# Designing a minibinder for nicotianamine synthase

The target is a nicotianamine synthase protein from Bacillaceae.

Target sequence: MTIIQTCTRFCEKMCCDYPVCARLGALYYAPIVDKEADLAKVCEGDRVLCIGGGRTPFTACLFAEKTGAAVTVIDNDPEVIEPAERFVKGWSLQKGDIDIVFEDGRFVNPSYYDLVHLALQVIPQAKIIEDLTELMARNGRGKLLYRTPRQFAEQQYPSCLLSAKGEECSDKAAHTGATMIGETVLFDASESSGAAFKAKKREVQAG

Starting binder: MRVLTKEEAKLFMEKFEETAIEFLERLEKGELSPVEKILFVFYVIGVNAFLSYQEEQVEEIKEEKREFVEEQKQ

Backbone model:
């Protein structure tokens, strides 16, 4: 785990213990999630999956509150589940719904969801993106949002560097402010072309 | 605020990493007060904000240079 990732996990733990840190986190993530919800055109009643929500699933809470969506958050770390549930309860949502589930993001069936959101720190991000976009393209529907690091943080997220290469992009939003998140990329299977299929075919041949 | 050179940005990141490592070692030893922990959260946020601002300024300069060159061709 890189030093930036270690510091991020520390800040998450502080957000569980200190309301001032949680309010700061909400302030810094709100404009990111606003852009992401607009980018993917998320509506009330949509089913959203957040992969890798962590102890303080700010993204899920902000998505649900902004849009009224039904959000499922999965994480493959069992120690995260109870803290995340407490964090969501403390958020006291005015609209939308959140369910926290212990699950491995590698084996998700995207057909149950209108939108899948992949956190920056999920490993292996590139493989999960590849598998999800392939399944969505076969179904001809579904949307994937994934985050890429800012340039200064790229060395701290080497798995994200691999995912940024060769992946199809339907649209994207650039972010400003105090986060390590540079952009959010949208893949919309209803708009996708053969480019994603070609990129995946070449990567399989190389590996 | 001025834009750092590539060498200055690298040195800045090295100093941040050194500071973070020292902080995390003291955390493991139980040597930090609650105030010190909260201040480190602000420090991390401040470093991220500063680096994000640097990247945005570099991009703005590049766009201004492209616009200037394009205008001179007309």
């Amino acid at each position: 785990m890189t030093i930036i990732q270690t510091c991020t996990r520390f800040c998450e733990k502080m957000c569980c213990d200190y309301p001032v840190c949680a309010r700061l986190g909400a302030l810094y993530y709100a404009p990111i999630v606003d852009k992401e919800a607009d980018l993917a055109k998320v509506c009330e009643g949509d089913r959203v999956l957040c992969i890798g929500g962590g102890r303080t699933p700010f993204t899920a809470c902000l998505f649900a509150e902004k849009t009224g969506a039904a959000v499922t958050v999965i994480d493959n770390d069992p120690e995260v589940i109870e803290p995340a549930e407490r964090f969501v309860k403390g958020w006291s949502l005015q609209k939308g719904d959140i369910d926290i589930v212990f699950e491995d993001g590698r084996f998700v069936n995207p057909s149950y969801y209108d939108l899948v959101h992949l956190a920056l720190q999920v490993i292996p991000q590139a493989k999960i993106i590849e598998d999800l976009t392939e399944l969505m393209a076969r179904n001809g529907r579904g949307k994937l949002l994934y985050r890429t690091p800012r340039q200064f943080a790229e060395q701290q997220y080497p798995s994200c560097l691999l995912s940024a290469k060769g992946e199809e992009c339907s649209d994207k939003a650039a972010h400003t402010g105090a986060t390590m998140i540079g952009e959010t990329v949208l893949f919309d299977a209803s708009e996708s072309s053969g480019a994603a299929f070609k990129a995946k075919k070449r990567e399989v041949q190389a590996g | 605020m001025r834009v750092l050179t590539k060498e200055e940005a690298k040195l800045f990141m090295e100093k941040f990493e050194e500071t973070a490592i020292e902080f995390l070692e003291r955390l493991e030893k139980g040597e930090l007060s609650p105030v010190e922990k909260i201040l480190f959260v602000f420090y991390v946020i401040g470093v991220n904000a500063f680096l994000s601002y640097q990247e945005e300024q570099v991009e703005e300069i590049k766009e201004e240079k492209r616009e200037f060159v394009e205008e001179q061709k007309q």

All structures and binding effects here are computed predictions, with no laboratory measurement behind them.

## Along the binder's two helices

Step 1. What does V41->I do in the binder's helix 2?

Result: It ranks lower and is dropped. Isoleucine adds one carbon, but the model cannot place the binder reliably with either residue, so contacts offer no explanation.

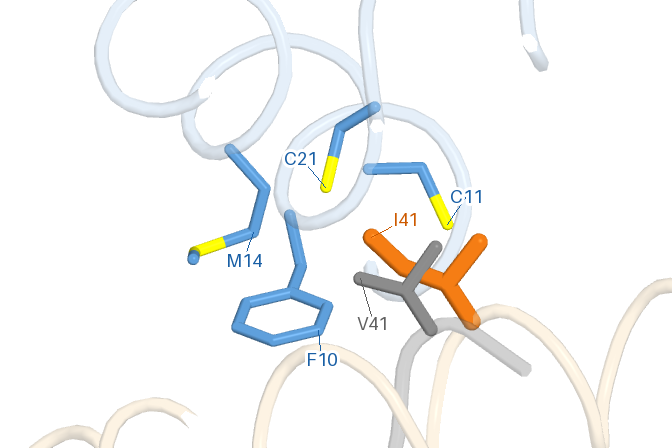
V41->I near target F10, C11, M14 and C21, with the old side chain gray, the new one orange and target residues blue. These views use one predicted model apiece and draw its polar contacts as dashes; a bond that most other predictions lack is treated as absent in the text.

Step 2. How does A20->L fare in helix 1?

Result: The mutation is predicted to weaken binding. The larger hydrophobic side chain leaves the binder's placement uncertain, and A20 stays.

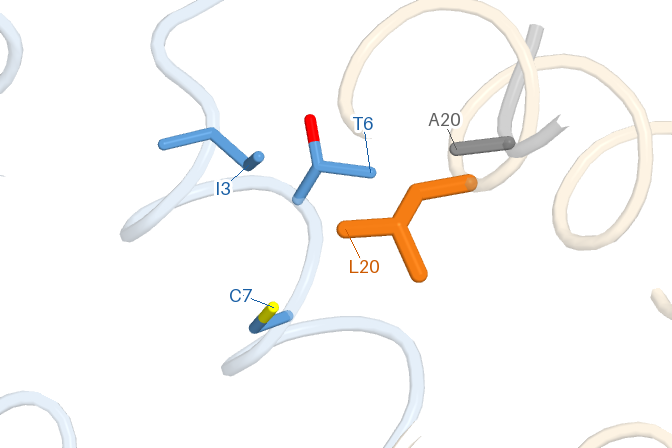
A20->L beside target I3, T6 and C7.

Step 3. What about I45->W and S52->W together in helix 2?

Result: The pair ranks lower and is discarded. With both bulky rings added there is still no dependable pose, and their effects cannot be separated.

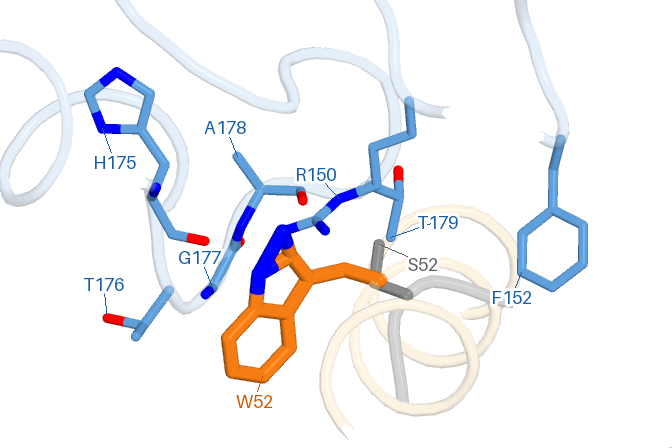
S52->W with target R150, F152 and H175 through T179.

Step 4. What happens with L24->S in the binder's helix 1?

Result: This variant is less likely to bind, by the model. Giving up hydrophobic surface for a small polar group may be the cost, though no reliable pose supports that reading.

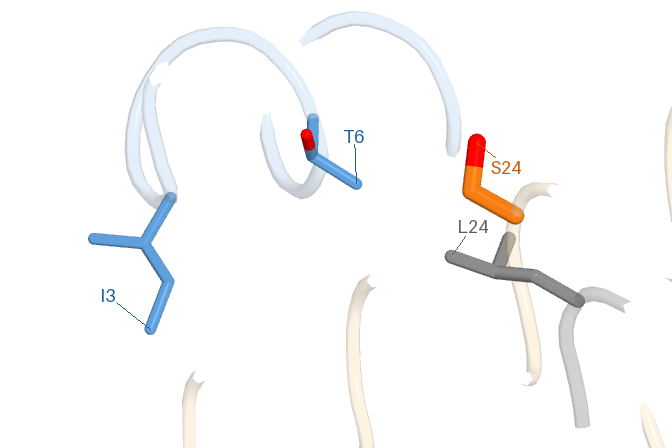
Binder mutation L24->S near target I3 and T6.

Step 5. And F23->N, one position earlier?

Result: It is predicted to diminish binding. An amide replaces an aromatic ring, but the docking remains too uncertain to say why that matters. The starting binder is still the working design.

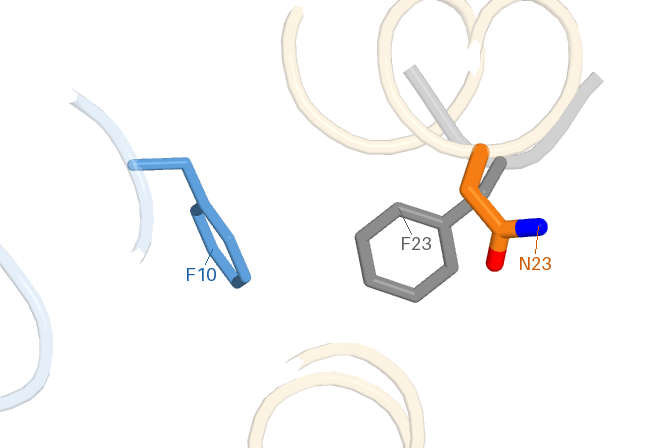
F23->N beside target F10.

Step 6. What does E17->T change in helix 1?

Result: The ranking is essentially unchanged. The model now settles on a pose, with the shorter, uncharged T17 against target I3, but that brings no clear advantage and E17 is retained.

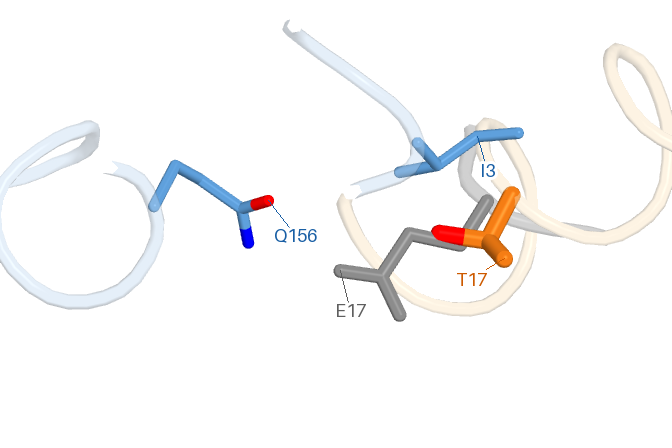
E17->T with target I3 and Q156.

## The later turns of each helix

Step 7. How do Q54->N and E56->H fare together in helix 2?

Result: They are predicted to boost binding, and both enter the working design. The previously uncertain binder now has a defined pose, with H56 resting against T176 in a target loop and N54 making no consistent contact. That points toward position 56, but neither mutation is tested alone.

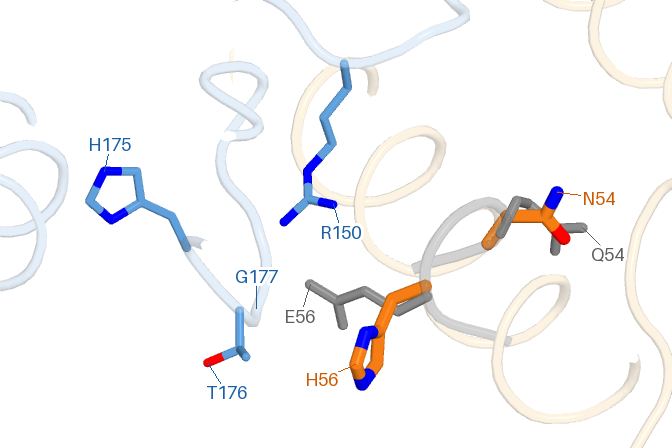
E56->H and Q54->N with target R150, H175, T176 and G177.

Step 8. What comes of L27->Y in helix 1?

Result: It ranks higher and is carried forward. Leucine touched target F10, while tyrosine reaches both F10 and M14, plausibly because its broad ring covers more of this hydrophobic helix face.

Elsewhere, binder A20, L24 and P34 gain contacts with target I3, F10 and Y18, respectively. Binder S52 loses its contact with target T179 and its hydrogen bond to the M180 backbone.

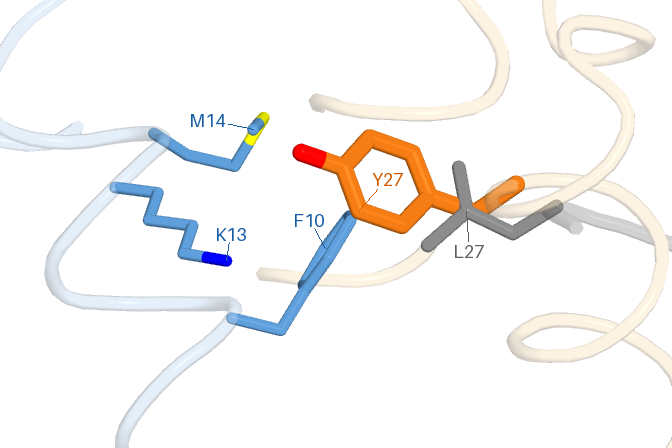
L27->Y beside target F10, K13 and M14.

Step 9. What about another aromatic residue on that binder helix, L24->F?

Result: Predicted binding stays about level, so leucine remains. The ring extends leucine's contacts with target T6 and F10 to I3 and C7. However, binder Y27 loses target M14 and binder K37 loses target Y18, which may cancel the gain.

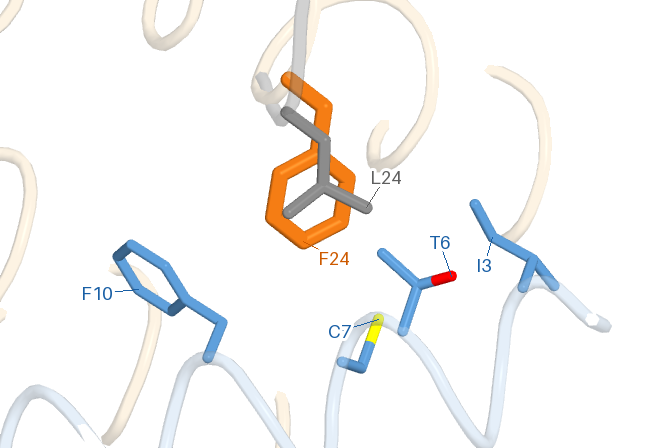
Binder mutation L24->F with target I3, T6, C7 and F10.

Step 10. How does L51->W fare in helix 2?

Result: It is predicted to weaken binding and is set aside. Leucine lay against target F152, whereas tryptophan finds no lasting partner. Binder E55 also loses its contact with target Q151 and its hydrogen bonds to the Q151 and F152 backbones. The large ring probably fits poorly here, and a new hydrogen bond from binder S52 to the target G177 backbone does not appear to compensate.

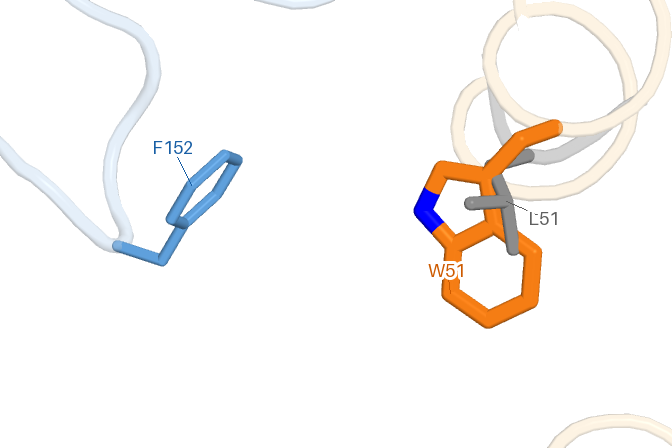
L51->W beside target F152.

Step 11. What does N48->F do, a turn earlier?

Result: The design is more likely to bind, by the model, and F48 is kept. Asparagine only grazed target F152 and M180, while phenylalanine nestles against I4 and M180. A nonpolar ring seems to suit these hydrophobic neighbors better than an amide. The gain comes despite binder F40 losing target C7 and binder E55 losing its salt bridge to target R150.

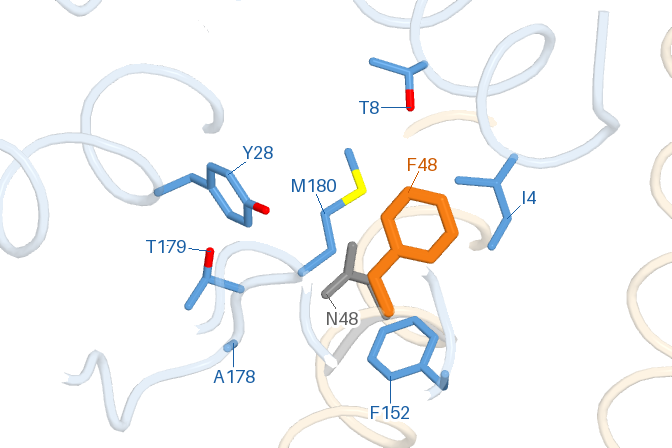
N48->F among target I4, T8, Y28, F152, A178, T179 and M180.

## Across the binder's helical face

Step 12. What happens when K37->F and L51->W are combined in helix 2?

Result: The variant ranks far lower and is dropped. K37 had lain against target F10, M14 and Y18, and L51 against F152, but now the binder cannot be placed reliably. L51->W was already unfavorable in an earlier design, so the share due to K37->F is unclear.

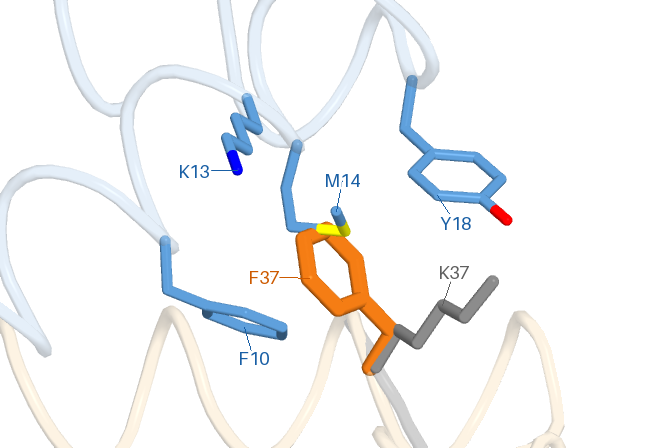
K37->F, laid onto the earlier design's pose, with target F10, K13, M14 and Y18.

Step 13. How about K37->V with I45->L?

Result: These mutations are predicted to diminish binding sharply, and neither is kept. The defined pose disappears, including I45's contact with target L24. Lysine's long, flexible chain may span target F10, M14 and Y18 in a way that neither valine nor a rigid ring can, but both replacements came with a second mutation.

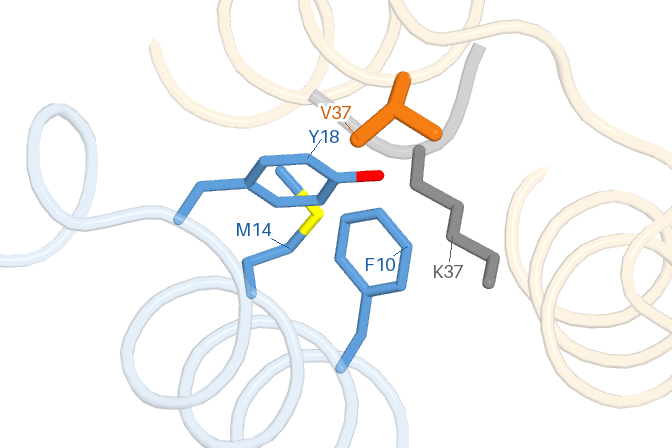
K37->V with target F10, M14 and Y18.

Step 14. What do M13->F in helix 1 and F40->M in helix 2 do together?

Result: The binder is much less likely to bind, by the model, so the working design stands. M13 had brushed target I4 and F40 had contacted target F10. Afterward there is no trustworthy pose. Both positions remain hydrophobic, which suggests that shape matters at one or both.

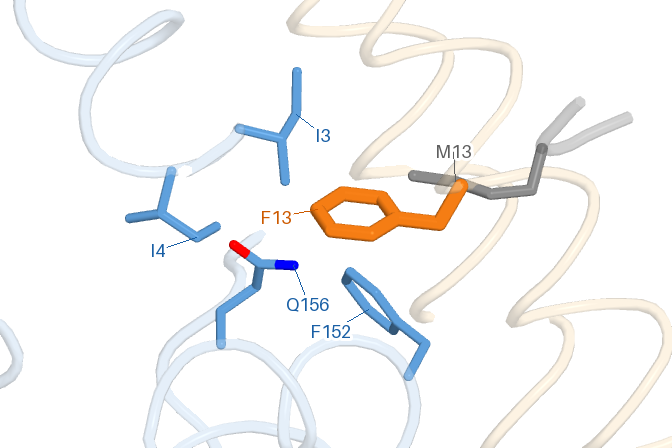
M13->F near target I3, I4, F152 and Q156.

## Helix 2 and the surface it faces

Step 15. What does H56->D change?

Result: It is predicted to strengthen binding and joins the working design. Histidine was by now only skimming target T176. Aspartate contacts T176, forms a salt bridge with R150 and hydrogen-bonds to the G177 backbone. Binder E55 regains its salt bridge to R150, the S52 backbone hydrogen-bonds to that same arginine, and E17 bonds to target Q156.

A short acidic side chain seems well matched to this positively charged site. The starting glutamate was acidic too, so length or the intervening mutations probably matter as well.

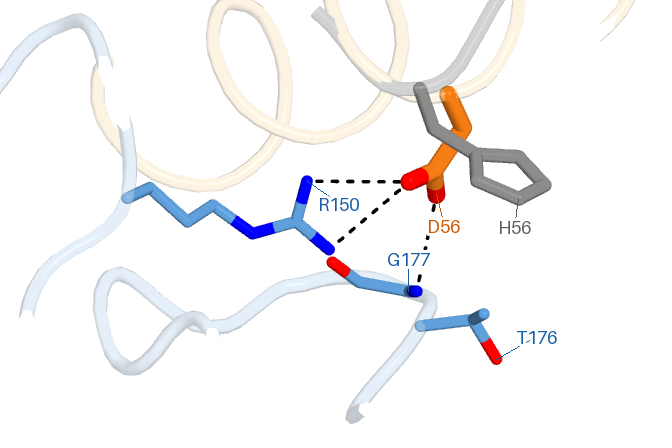
H56->D with target R150, T176 and G177.

Step 16. How does V44->P fare in the middle of helix 2?

Result: It ranks far lower, and valine stays. V44 sat against target C7 and C11, while the proline variant has no reliable placement. Proline lacks the backbone NH needed for helical hydrogen bonding, so it likely distorts the helix.

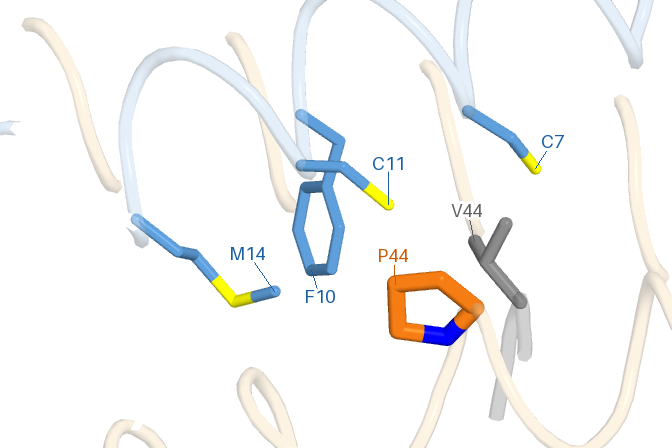
V44->P with target C7, F10, C11 and M14.

Step 17. What about I45->W together with E63->K?

Result: The pair is predicted to boost binding and is carried forward. Isoleucine touched only target L24. Tryptophan spreads across C11, C15, L24, G25 and Y28, and gains a backbone hydrogen bond with Y28. Binder F48 also picks up target F152, while binder F42 loses target V20.

Position 63 has no consistent target contact before or after, so the ring filling a hydrophobic patch is the likelier cause, though it is not isolated. W45 also appeared in the lower-ranked step 3, alongside W52 and in a binder with no settled pose, so context seems important.

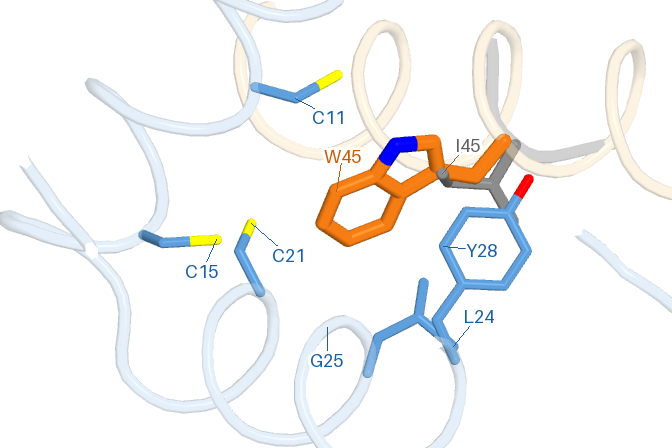
I45->W among target C11, C15, C21, L24, G25 and Y28.

Step 18. What follows from V41->A with L51->D?

Result: Predicted binding weakens greatly, and both are rejected. V41 contacted target F10, C11, M14 and C21, but alanine keeps only M14. D51 gives up leucine's contact with target F152 and merely grazes T176.

The pose shifts: binder P34 and K37 lose target Y18, and K37 also loses F10, while binder M13 gains target F152 and M180 and binder F42 regains V20. Both mutations remove hydrophobic bulk, so either could be responsible.

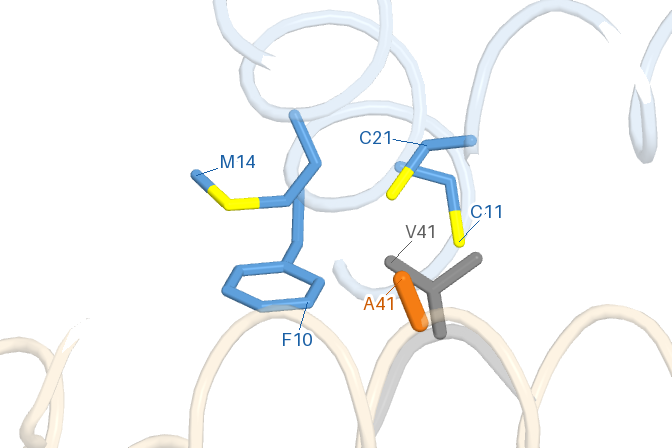
V41->A with target F10, C11, M14 and C21.

## What this target wants

The best design comes from step 17. It ranks far higher than the start, has a confidently predicted interface, and differs by L27->Y, I45->W, N48->F, Q54->N, E56->D and E63->K.

Final binder: MRVLTKEEAKLFMEKFEETAIEFLERYEKGELSPVEKILFVFYVWGVFAFLSYNEDQVEEIKKEKREFVEEQKQ

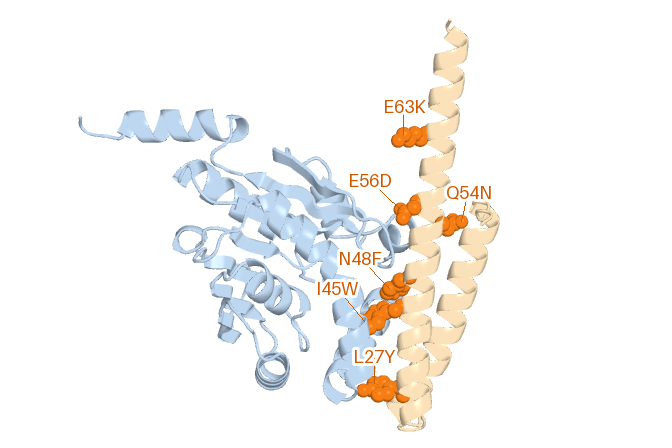
The final complex, with the target pale blue, the binder pale orange and side chains that differ from the start as orange spheres.

The predictions favor broad hydrophobic coverage of the target's N-terminal helices, with aromatic rings at selected binder positions: Y27 against target F10 and M14, W45 against the patch from C11 to Y28, and F48 against I4, F152 and M180. Between them, the model favors keeping binder V41 and V44 compact and nonpolar, along with the long chain of K37, the ring of F40 and a hydrophobic residue at 24.

At the polar end, it favors acidic side chains at binder 55 and 56 facing target R150, with aspartate at 56. Binder S52 adds hydrogen bonds, and the medium-sized L51 covers target F152.

The predictions argue against proline at 44, tryptophan at 51 and small polar replacements at 23 or 24. On less direct evidence, they also discourage enlarging A20, replacing K37, resizing V41 or putting a charge at 51.